Student: How does a small helical binder grip a surface where greasy leucines, valines and a tryptophan lie among charged side chains? The target is a GGDEF domain-containing protein from Pantoea.

Target sequence: MDLDSIRQRDDALTAHLAKLQNRRGFEQLTASLIALQGSHSVASFDIHHLKQINDQHGHDVGDLVLVTLSGLLKKGYRTKDIISRFGGEKFVIFLPNTTLEEAVLVSDRIRKNIADWQFPVVGRVTVSAGACSLMHCSNDLQKALLKSDEHLDNAKNGGRNRVIASLDKEQSPRTVRTGKGDSLMN

Starting minibinder: MSLEEVGERLYNSGDLQKDILGALILAFLAGEIKSRRAREAVVEEVAKVDPEKAAILQREVDAYDRARQ

Tutor: It has to cover the hydrocarbon while leaving nearby charges with partners or water. All structures and outcomes here are computed, not measured. Each variant is compared with the baseline, the best design so far.

Student: What happens with aspartate 19 to glutamate plus alanine 38 to glutamine?

Tutor: Predicted binding is greatly reduced, and no reliable pose emerges. In the baseline, Asp19 forms a salt bridge with the target's Lys75, and Ala38 lies against its Asp60 and Leu64. Longer side chains may fit poorly, but neither substitution can be singled out.

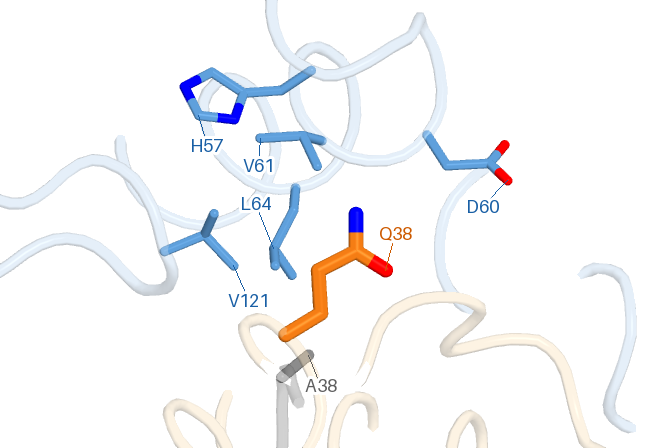
Alanine 38 to glutamine near target Asp60 and Leu64, with the old side chain gray, the new one orange and target residues blue. Dashes in these pictures mark polar contacts in a single prediction; a bond that most other predictions lack is treated as absent in the text.

Student: And serine 2 to threonine with glutamine 17 to arginine?

Tutor: Predicted binding is improved, making this the baseline. Position 2 has no lasting target contact either way. In helix 2, Arg17 rests on the target's Trp117, as glutamine does. Arginine can pair well with an aromatic ring, though the contacts don't show which substitution helps.

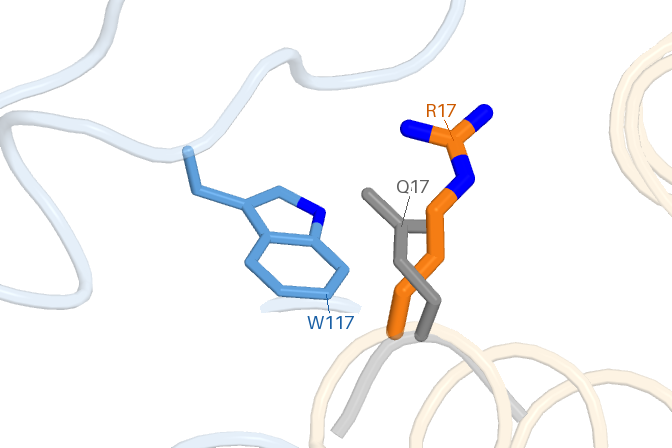
Glutamine 17 to arginine beside target Trp117.

Student: Leucine 16 to lysine, together with serine 35 to alanine?

Tutor: Predicted binding is sharply reduced, with no dependable pose. Leu16 nestles against the target's Leu72, Asn113 and Trp117, where burying a charge is probably costly. Alanine also removes a hydroxyl beside the target's Asp60, so either could contribute.

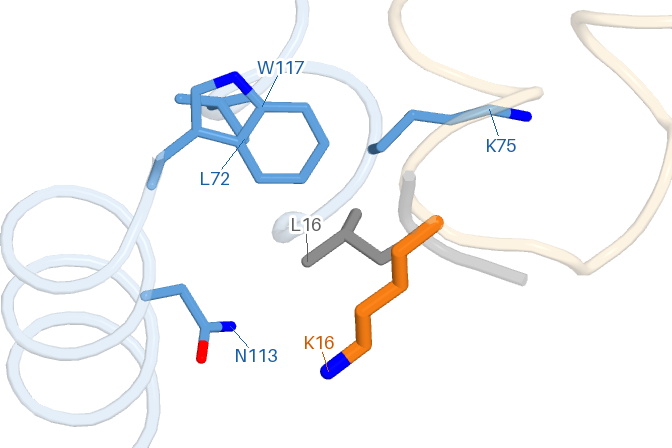
Leucine 16 to lysine among target Leu72, Lys75, Asn113 and Trp117.

Student: What about leucine 26 to phenylalanine, in helix 2?

Tutor: That reduces predicted binding. Leu26 touches the target's Leu17, whereas phenylalanine meets its Ala12 in a shifted pose. The ring may not fit the same space.

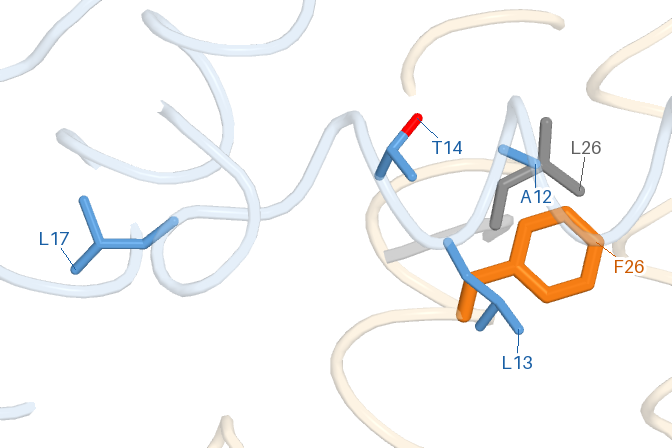
Leucine 26 to phenylalanine near target Ala12 and Leu17.

Student: And leucine 26 to alanine?

Tutor: Predicted binding is reduced here as well. The binder moves, Ala26 meets the target's Thr14, and despite new contacts elsewhere, the binder's Tyr11 loses hold of target Lys75. With both larger and smaller residues faring worse, leucine's shape seems to matter.

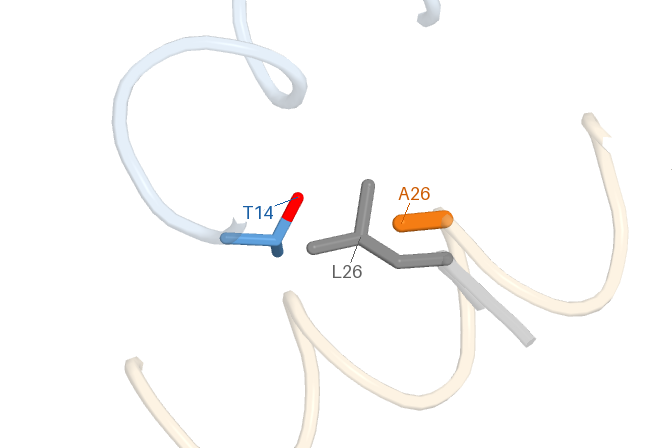
Leucine 26 to alanine near target Thr14.

Student: How about tyrosine 11 to glutamate with alanine 41 to tryptophan?

Tutor: Predicted binding is heavily reduced, and the pose is uncertain. Tyr11, in helix 1, leans on the target's Lys75 and hydrogen-bonds to it through the backbone. Ala41 only grazes the target's Leu64 and Val121. Losing one ring or crowding in another could each be responsible.

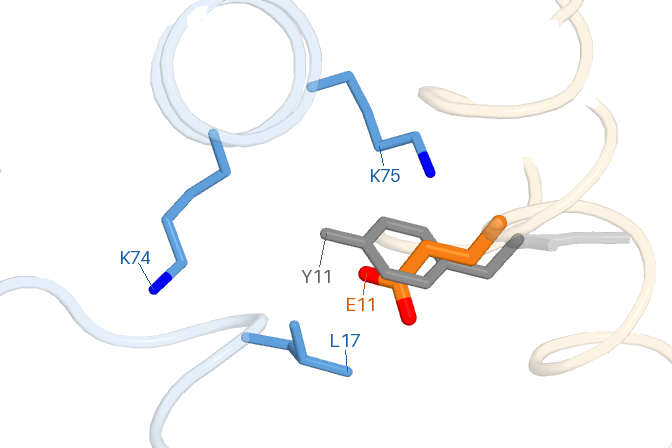
Tyrosine 11 to glutamate near target Lys74 and Lys75.

Student: Alanine 30 to lysine plus arginine 37 to tyrosine?

Tutor: The pair greatly reduces predicted binding, leaving no trustworthy pose. Ala30 has no regular partner, but Arg37, in helix 3, forms a salt bridge with the target's Asp60 and a hydrogen bond to its His57 backbone. Losing that positive charge is the likelier cause, though it isn't isolated.

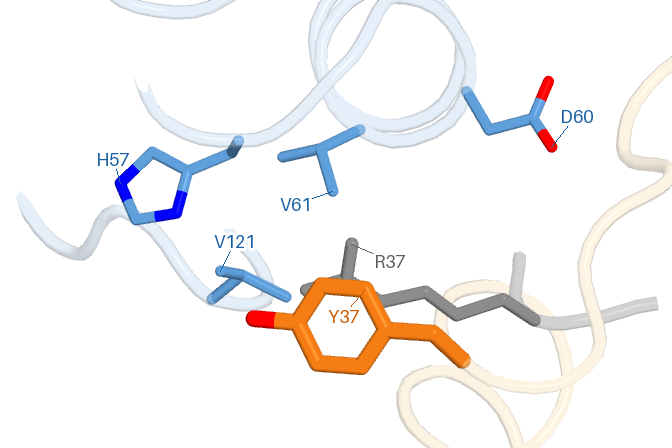
Arginine 37 to tyrosine near target His57 and Asp60.

Student: What does glutamate 8 to isoleucine do in helix 1?

Tutor: It improves predicted binding and joins the baseline. Glu8 has no consistent contact, while isoleucine settles against the target's Arg9, Ala12 and Leu13, plausibly burying more hydrocarbon. The binder's Glu4 also gains a salt bridge to that arginine.

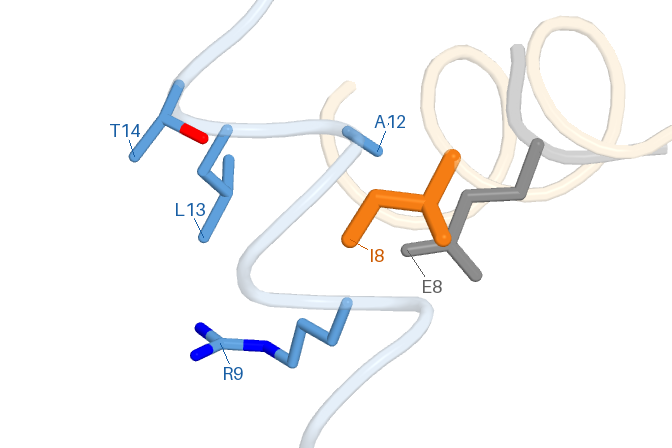
Glutamate 8 to isoleucine beside target Arg9, Ala12 and Leu13.

Student: Suppose tyrosine 11 to glutamate comes with alanine 27 to leucine?

Tutor: Predicted binding is severely reduced, without a credible pose. In this baseline Tyr11 covers the target's Ala12, Ala15 and Lys75, while Ala27 brushes its His16 and Val67. Both Glu11 variants fare badly, suggesting that an opposite charge near the lysine cannot replace the ring, but each includes another substitution.

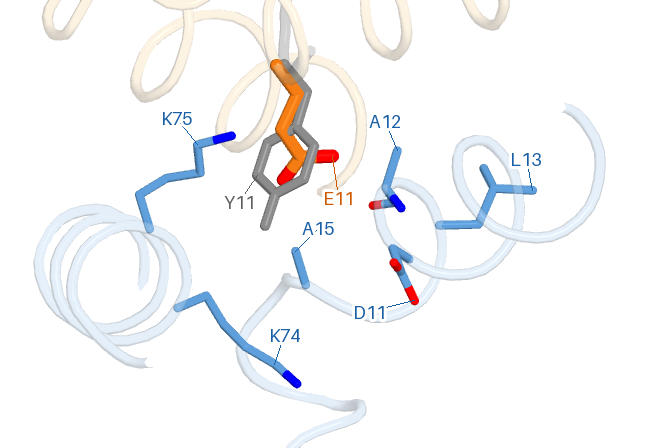
Tyrosine 11 to glutamate near target Ala12, Ala15 and Lys75.

Student: And alanine 38 to glutamine alone?

Tutor: Predicted binding is greatly reduced. Alanine only skims the target's Asp60 and Leu64, whereas glutamine presses against both and hydrogen-bonds to the Asp60 backbone. Those added contacts don't explain the loss.

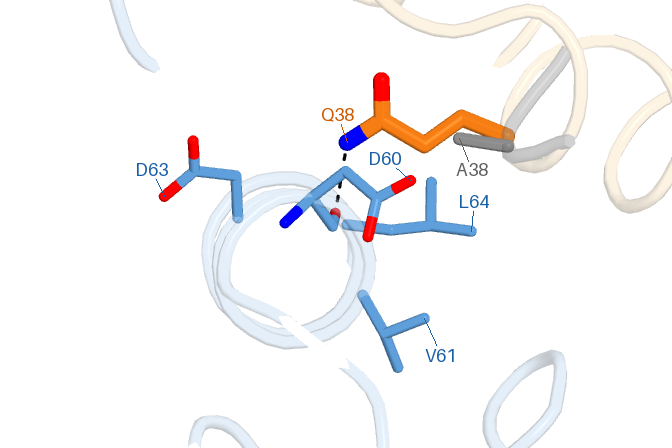
Alanine 38 to glutamine beside target Asp60 and Leu64.

Student: What about glutamate 32 to lysine, in the loop after helix 2?

Tutor: The result is much reduced predicted binding. Glu32 hydrogen-bonds to the target's His16 and the backbone of its Leu17 and Ala18. Lysine cannot accept such bonds, and only grazes target Asp10 and Asp60. The pose shifts, and the binder's Glu4 salt bridge and Arg37 hydrogen bond disappear.

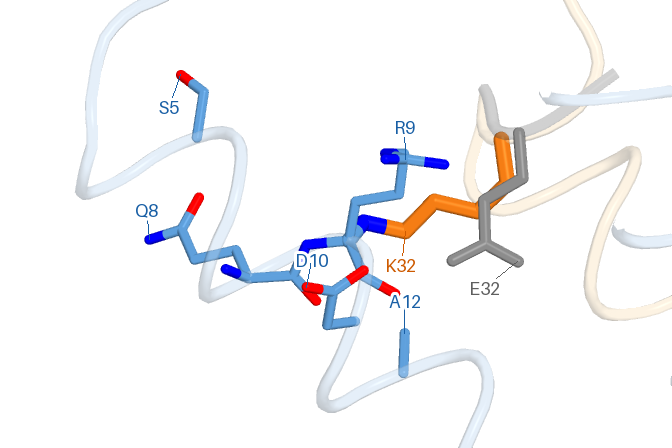
Glutamate 32 to lysine near target Arg9 and Asp10.

Student: Glutamate 4 to aspartate with alanine 27 to glycine?

Tutor: Predicted binding is strongly reduced. Asp4 keeps the salt bridge to the target's Arg9 but loses contact with its Leu13, and Gly27 gives up alanine's light contacts. Glycine may also loosen helix 2; the two effects can't be separated.

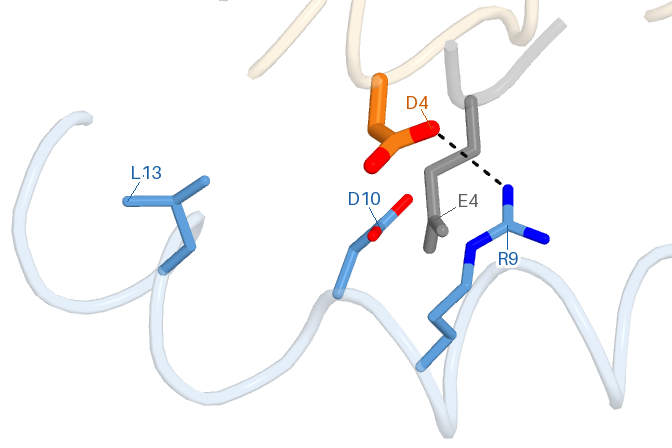
Glutamate 4 to aspartate near target Arg9 and Leu13.

Student: How does leucine 24 to isoleucine fare with glutamate 32 to glycine?

Tutor: Predicted binding is reduced by a wide margin. In a shifted pose, position 24 moves from the target's Val67 to its Leu64, glycine lacks glutamate's hydrogen bonds, and the binder's Ser35 loses its bond to target Asp60. Glu32 may help position this baseline, though Ile24 could share the blame.

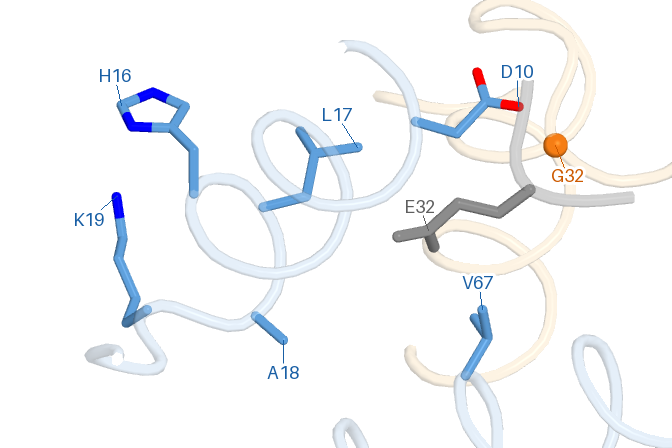
Glutamate 32 to glycine near target His16, Leu17 and Ala18.

Student: And glutamate 45 to asparagine, in helix 3?

Tutor: This brings a large reduction in predicted binding. Both residues lie against the target's Pro120, so the contacts offer no explanation. Lost charge or asparagine's weaker helix preference might matter.

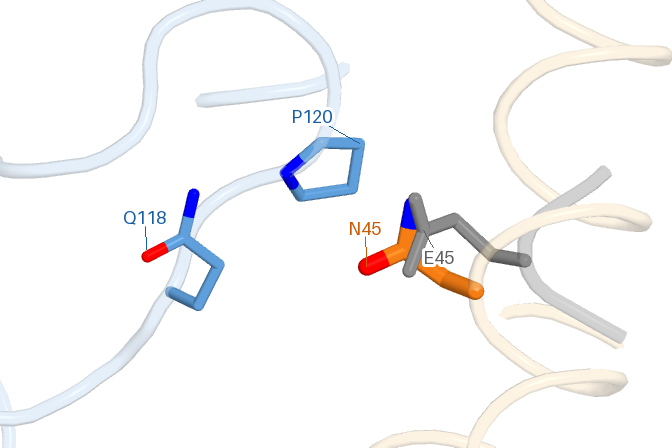
Glutamate 45 to asparagine near target Gln118 and Pro120.

Student: What if alanine 38 to glutamine is paired with alanine 41 to isoleucine?

Tutor: Predicted binding is improved, and both substitutions enter the baseline. Gln38 again bonds to the target's Asp60 backbone. Ile41 fits against its Leu64, Pro120 and Val121, a greasy patch that alanine hardly reaches. The binder's Ile20 gains contact with target Lys75, although the Glu4 salt bridge goes. Since Gln38 alone fares badly on the same baseline, Ile41 makes the difference, though it never appears without a change at 38.

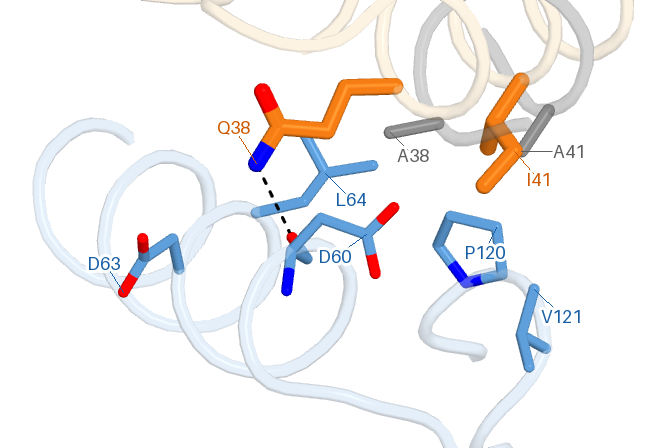
Alanine 41 to isoleucine and alanine 38 to glutamine near target Asp60, Leu64, Pro120 and Val121.

Student: Tyrosine 11 to glutamine plus asparagine 12 to glutamate?

Tutor: Predicted binding is greatly reduced. Gln11 only brushes the target's Lys75, without tyrosine's packing or backbone hydrogen bond, and Glu12 loses asparagine's faint touch there. This again suggests that the ring matters, without isolating it.

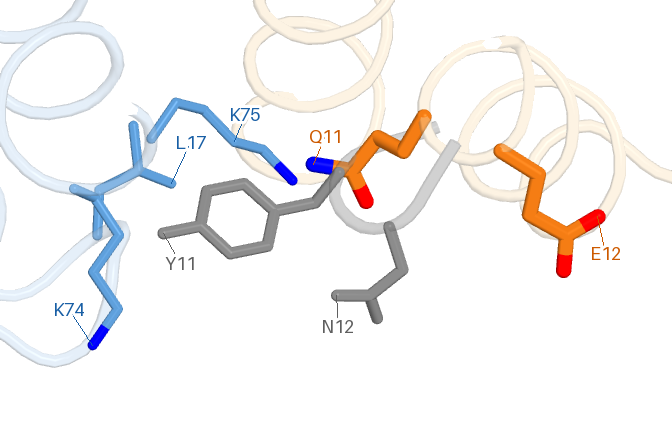
Tyrosine 11 to glutamine and asparagine 12 to glutamate near target Lys74 and Lys75.

Student: And glutamate 32 to leucine with glutamine 38 to serine?

Tutor: Predicted binding is essentially unchanged, so the baseline stays. Glu32 now only grazes the target's Lys19 and Val67, which may be why it can be replaced here; leucine rests on target Ala18 and Lys19. Ser38 keeps the hydrogen bond to the target's Asp60 backbone.

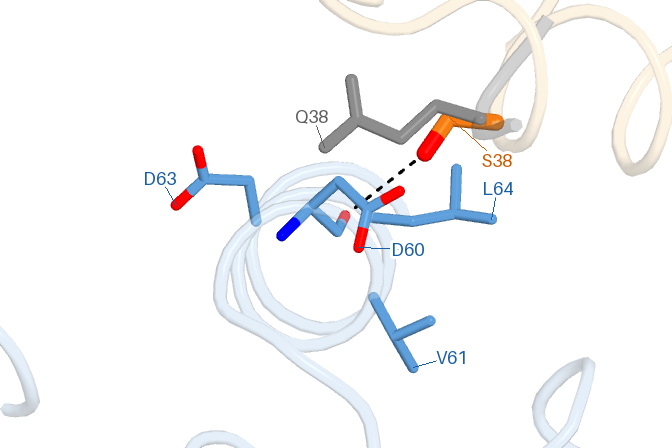
Glutamine 38 to serine near target Asp60 and Leu64.

Student: Which design is best overall?

Tutor: The one carrying Thr2, Ile8, Arg17, Gln38 and Ile41. Its predicted binding is greatly improved over the start, and its interface is modelled with confidence.

Final sequence: MTLEEVGIRLYNSGDLRKDILGALILAFLAGEIKSRRQREIVVEEVAKVDPEKAAILQREVDAYDRARQ

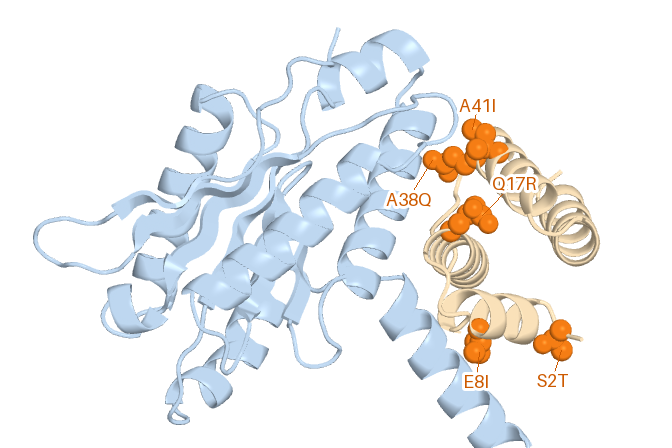
The whole final complex, with the target pale blue, the binder pale orange and side chains that differ from the start as orange spheres.

Student: So what does this target want from a binder?

Tutor: The predictions favor hydrophobic Leu16 and Ile20 over the target's Leu72 and Trp117, with Arg17 against that tryptophan. They favor leucine at 26 for target Leu17, and isoleucine at 41 for target Leu64, Pro120 and Val121. Ile8 helps when introduced, although it isn't among the final design's main contacts.

Around this core, the target's Lys75 takes Tyr11's ring and Asp19's negative charge, while its Asp60 takes Arg37's positive charge and hydrogen bonds from Ser35 and Gln38. Glutamate is preferred to asparagine beside target Pro120, at position 45.

The predictions argue against phenylalanine or alanine at 26, Gln38 while 41 is still alanine, and lysine at 32 where glutamate is hydrogen-bonded. On the weaker evidence of paired substitutions, they also discourage charge at 16 and giving up Tyr11 or Arg37.